The starting design is a nanobody that sits against a largely helical surface of salmolysin, from the Rhizobium/Agrobacterium group, using both its CDR loops and its framework. Nothing here is measured: all structures and binding effects are computational predictions.

Target sequence: MDSGAYLASQLAKGFARSLQQRAARLGFSPGQFPVLLELWAEDGLTQKQLLARVDIEQATMANTLARMARDGLIDRRPHPSDKRAQLIFLTDKAKGMEDDAIEAAREADLALFQGFKSFERELTLEYIRRLLDNAKKL

Starting nanobody: QVQLVESGGGLVQPGGRLRLSCAASGFTFSKYNMQWYRQSPGTERELVAAIEAEEGDADYGDSVKGRFTISRDNAKTTVYLEMNSLKPEDTATYYCSATLITWRYWGRGTQVTVSS

Computed backbone of the complex, before any changes:
Amino acid sequence: MDSGAYLASQLAKGFARSLQQRAARLGFSPGQFPVLLELWAEDGLTQKQLLARVDIEQATMANTLARMARDGLIDRRPHPSDKRAQLIFLTDKAKGMEDDAIEAAREADLALFQGFKSFERELTLEYIRRLLDNAKKL
Amino acid sequence: QVQLVESGGGLVQPGGRLRLSCAASGFTFSKYNMQWYRQSPGTERELVAAIEAEEGDADYGDSVKGRFTISRDNAKTTVYLEMNSLKPEDTATYYCSATLITWRYWGRGTQVTVSS
Repeated sequence: MDSGAYLASQLAKGFARSLQQRAARLGFSPGQFPVLLELWAEDGLTQKQLLARVDIEQATMANTLARMARDGLIDRRPHPSDKRAQLIFLTDKAKGMEDDAIEAAREADLALFQGFKSFERELTLEYIRRLLDNAKKL
Repeated sequence: QVQLVESGGGLVQPGGRLRLSCAASGFTFSKYNMQWYRQSPGTERELVAAIEAEEGDADYGDSVKGRFTISRDNAKTTVYLEMNSLKPEDTATYYCSATLITWRYWGRGTQVTVSS
């Protein structure tokens, strides 16, 4: 049972499990991390701006943001000049966890790459990204 | 806002050398792995060199090993590529890249042309 689809599915679960244990202690989930990362770099983004930076489906982004709000990680505010949009801001809780969360995410990644040289790891990720680019064309 | 700005490219003769710089801002630089990629028109991008976060190890593609050196200065939030013994095959746009888990930031690139 070694099809490419099966292997990719199992790998995704492995990455998620590795981050889940570390993330739970800090108060976020693996699916929320890409959004946190963008907001730590630039706070006060709209959902449209986040969709442009985090390559996931609109429905998935909407669900993620709703869960982040429930978890106390973000607040929404009305856009000052566009009544159809909301600005998404990190709470003090989410701002306070940045350094620990980045370190936890890095450690979670490295756990799956034990025994890899850094160039091998980066090439693996580059090839996965090429597969993902091809998948977007389907 | 994340920014990666490459500089130091130019025209150089075969056997020459160049030093590329990539100034980074908008993220905790020391926590990110840094890479140099290059791309010529009509080809896929090629990973040239990688350096781990913090004071981490460097590694290189076979085509540049022994000729190129990647380094980082975390205080200046800058990654470098020292390029020696340049060949016409090294002609490309060189891009700086920063990675954490699932996210990669790209620079705009700097042109290196090796021509006699």

Numbering runs sequentially along each chain, not by an antibody scheme. In the binder's CDR3, L100, I101 and W103 cover a mostly hydrophobic target patch that includes F33, L37, I102 and A105. Binder L47 and D59 rest on target F119. Salt bridges join binder K31 to target E103, binder E52 to target R121, and binder R45 and R104 to target E126.

The swap Y32N, in CDR1, ranks far worse than the starting design. The tyrosine only grazes target L37, and asparagine finds no lasting partner. The pose shifts, with binder K31 losing target I102 and E103 and binder Q35 losing its hydrogen bond to target E122. The ring may matter more for positioning the loop than for touching the target.

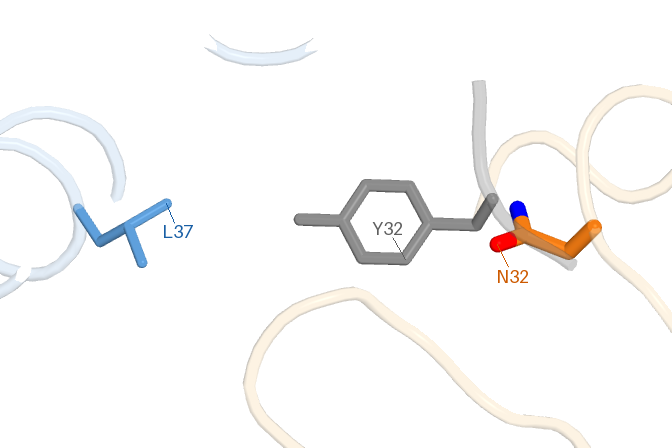
Y32N beside target L37, with the old side chain gray, the new one orange and target residues blue, as in all close-ups. In every panel, a dashed line is a polar contact in that particular model; the description keeps to bonds found in a majority of the models.

With D59M, in CDR2, predicted affinity falls sharply. The aspartate lies against target F119, whereas the methionine design cannot be placed reliably on the target, so there are no new contacts to explain the result.

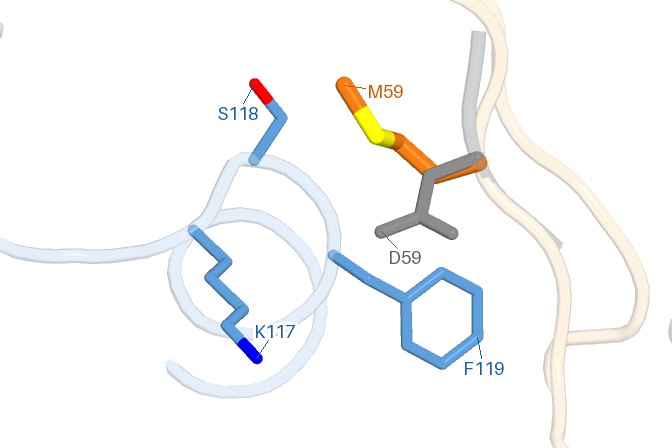
D59M with target K117, S118 and F119.

Y32V, in CDR1, is predicted to impair binding severely. Valine gives up the light touch on target L37, and binder K31 and Q35 lose the same contacts as with asparagine. Since a polar and a nonpolar replacement fare alike, the size or shape of tyrosine probably helps hold its neighbors in place.

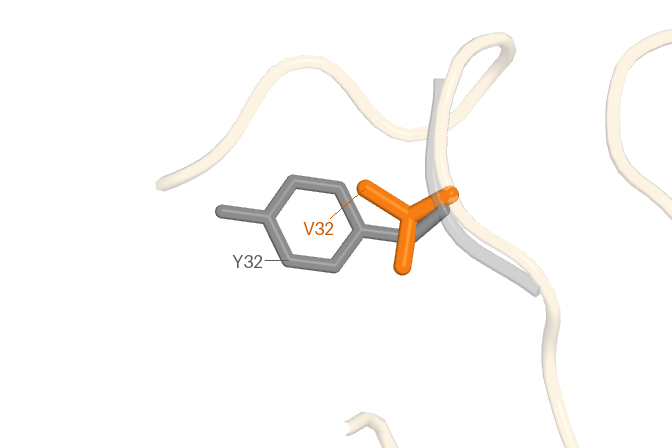
Y32V with the old binder laid onto the new pose and no target residue near enough to draw.

Pairing L100F with W103F in CDR3 gives a design that ranks worse. Binder F100 keeps leucine's contacts with target I102 and R106 but not those with F33 and L37. Binder F103 has no steady contact, where tryptophan meets target L37 and V54, and the pose moves. Poorer coverage of the hydrophobic patch is a plausible cause, though this design cannot apportion it between the swaps.

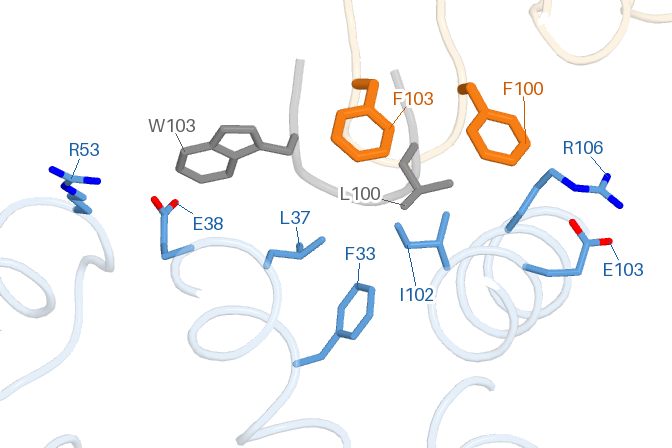
L100F and W103F among target residues including F33, L37, I102 and R106.

L100Y alone ranks far worse. Like phenylalanine, tyrosine reaches target I102 and R106 while letting go of F33 and L37. The pose again shifts, and binder K31 loses its salt bridge. A flat ring seems to fit this CDR3 site less well than the smaller, branched leucine.

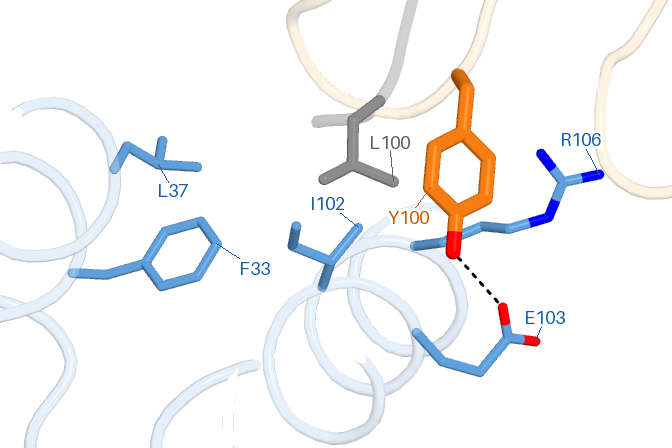
L100Y with target F33, L37, I102, E103 and R106.

A50M in CDR2 and T102H in CDR3 are together predicted to improve binding. Alanine hardly reaches target S118, F119 and E122, while the longer methionine settles against all three. Histidine brushes target L37, where threonine has no steady partner. The nanobody repositions, so that binder K31 trades target E103 for D99 and binder Y37 gains a hydrogen bond to target E126. Better filling of the interface may help, but neither swap is tested alone. Both carry forward in the best design so far.

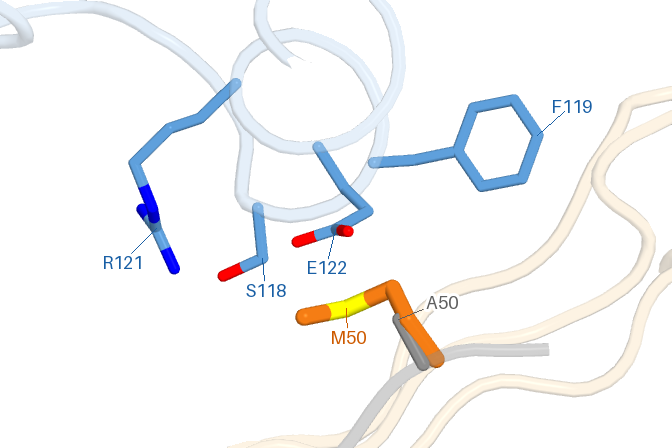
A50M with target S118, F119, R121 and E122.

On this new background, E52Y in CDR2 makes predicted affinity fall steeply. Glutamate forms a hydrogen bond with target S118 and a salt bridge with target R121, whereas tyrosine merely leans on S118. Binder Q35 and Y37 also lose their hydrogen bonds to target E122 and E126, respectively, although Y37 picks up E122. The likely cost is leaving the target arginine without its acidic partner.

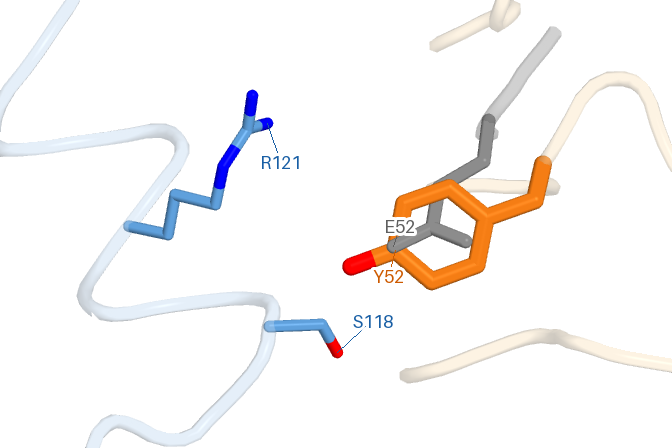
E52Y with target S118 and R121.

W103Y, in CDR3, ranks about level with the best design so far and is not kept. Both rings lie against target L37 and E38, and tyrosine adds hydrogen bonds to E38 and the L37 backbone. These may do little more than replace the bonds that the same groups would make with water.

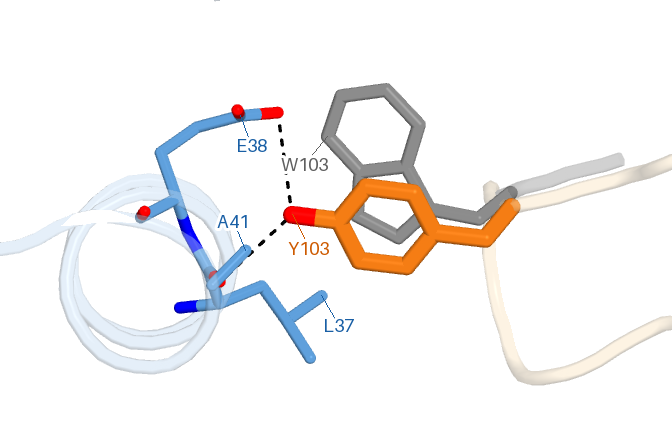
W103Y with target L37, E38 and A41.

Combining M50A and E52D in CDR2 leaves predicted affinity essentially unchanged. Alanine retains target S118 but loses F119 and E122, while aspartate preserves both the hydrogen bond to target S118 and the bridge to R121. New contacts, including one from the backbone of binder D57 to target S118, may offset the lost packing. Methionine thus looks dispensable in this combination, but the best design so far keeps M50 and E52.

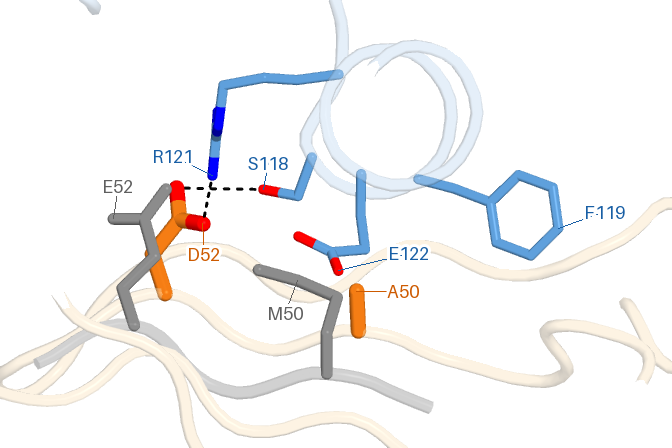
M50A and E52D with target S118, F119, R121 and E122.

The design carrying D59V ranks far worse. In the current pose, this CDR2 aspartate nestles against target S118 and F119 and hydrogen bonds to the F119 backbone. Valine only skims both residues, and its side chain cannot make that bond. Binder R45 also loses its bridge to target E126. Together with D59M, this suggests that the site needs a hydrogen bond acceptor more than a greasy side chain.

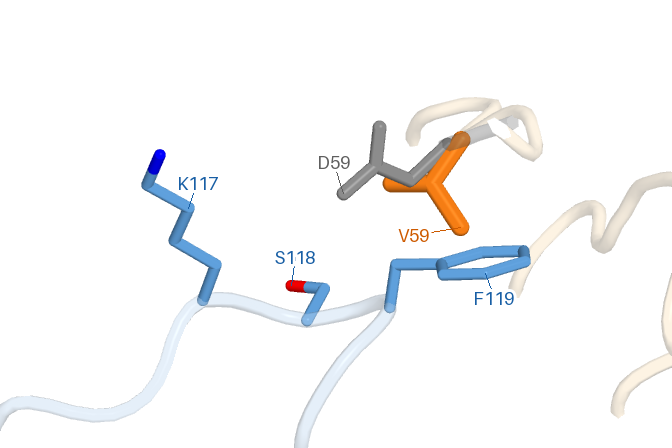
D59V with target K117, S118 and F119.

I101Y, in CDR3, makes no appreciable difference to predicted binding. Isoleucine now sits on target F33 and L37, and tyrosine engages the same pair without finding further steady partners for its larger ring. The swap is not carried forward.

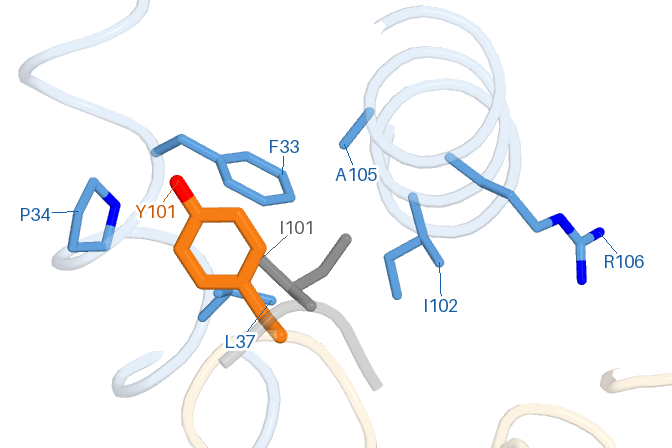
I101Y among target residues including F33, L37, I102 and A105.

M50E, in CDR2, is predicted to impair binding greatly. Glutamate gains hydrogen bonds to target S118 and the F119 backbone, but gives up methionine's packing against target F119 and E122 and brings a negative charge close to the latter. Binder K31 also loses its bridge to target D99. Because alanine is tolerated here alongside E52D, charge repulsion is a likelier explanation than lost packing alone.

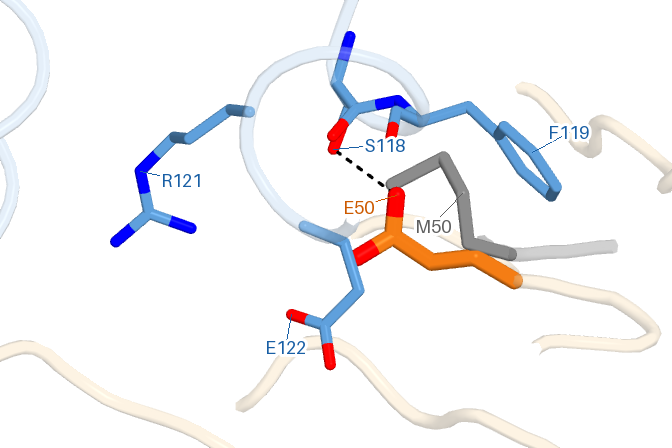
M50E with target S118, F119, R121 and E122.

Predicted affinity rises with I101F in CDR3. Phenylalanine keeps isoleucine's contacts with target F33 and L37 and extends to target I102 and A105, spanning more of the hydrophobic patch. Tyrosine brings no such gain, perhaps because its hydroxyl is awkward to bury on this nonpolar surface. I101F joins A50M and T102H in the best design so far.

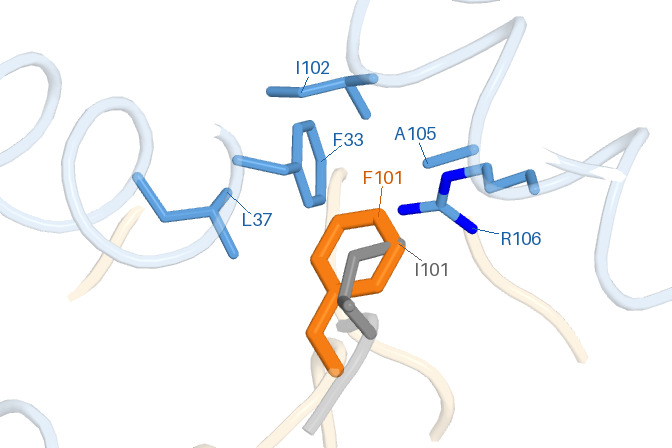
I101F with target F33, L37, I102, A105 and R106.

Q35R, in CDR1, ranks far worse than that design. Glutamine lies against target E122 and hydrogen bonds to it. Arginine forms a salt bridge with the same residue but also comes near the positive charge of target R129. That repulsion, possibly along with the added bulk, appears to outweigh the new bridge.

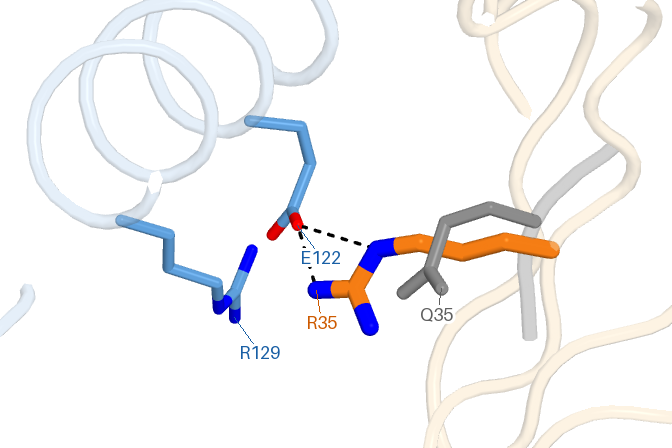
Q35R with target E122 and R129.

W103F, this time on its own, is predicted to improve binding. Phenylalanine covers target L37, E38 and A41 just as tryptophan does, without the hydrogen bond to E38. Binder H102 gains contact with target P34, while binder F101 loses target I102. The smaller ring may let CDR3 settle more comfortably, although the contacts give no clear reason. The swap is kept. Its earlier appearance involves both L100F and a different background, either of which could account for the opposite result.

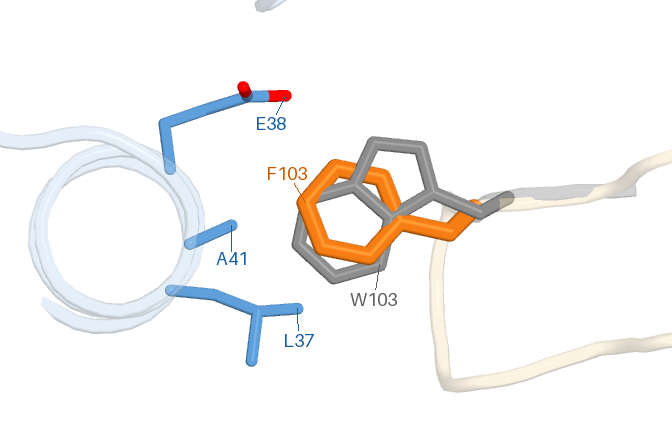
W103F with target L37, E38 and A41.

Restoring isoleucine with F101I ranks worse than the best design so far. Contacts with target F33 and L37 survive, but those that phenylalanine now makes with target A105 and R106 disappear. This supports the inference that the ring's longer reach is useful, and binder F101 stays.

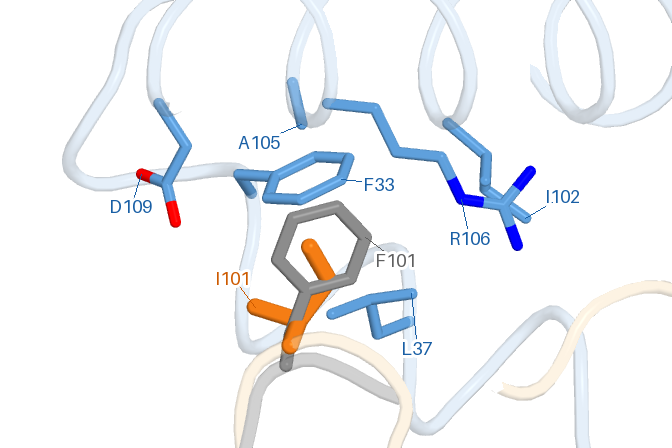
F101I among target residues including F33, L37, A105 and R106.

The best design overall carries A50M, I101F, T102H and W103F. It ranks far better than the starting design, and its interface is predicted with confidence.

Final nanobody: QVQLVESGGGLVQPGGRLRLSCAASGFTFSKYNMQWYRQSPGTERELVAMIEAEEGDADYGDSVKGRFTISRDNAKTTVYLEMNSLKPEDTATYYCSATLFHFRYWGRGTQVTVSS

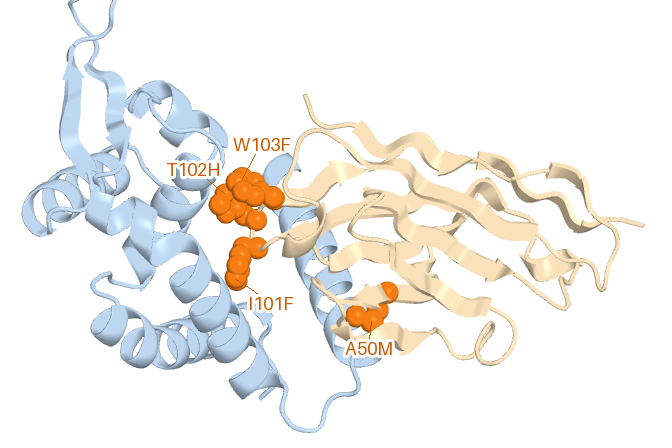
The final complex, with the target pale blue, the binder pale orange and side chains that differ from the start as orange spheres.

Against this target, the predictions favor a CDR3 that covers the patch around target F33 and L37. Phenylalanine does best of the residues tried at binder positions 101 and 103. Between them, binder H102 touches target P34 and L37 and hydrogen bonds to E38, though its separate contribution is untested. Around target S118 to E122, the predictions favor an acidic residue at binder position 52 to pair with target R121, aspartate at 59 to meet the target F119 backbone, glutamine at 35 to bond with target E122, and an uncharged side chain such as methionine at 50. The interface also includes binder L47 on target F119, binder K31 paired with target E98 and D99, and binder Y37, R45 and R104 around target E126, none of which is varied here.

The predictions disfavor a negative charge at binder position 50, arginine at 35, tyrosine at 52 and hydrophobic replacements at 59. In the starting background, they also argue against an aromatic ring at binder position 100 and against shrinking binder Y32, which seems to support the interface while scarcely touching the target.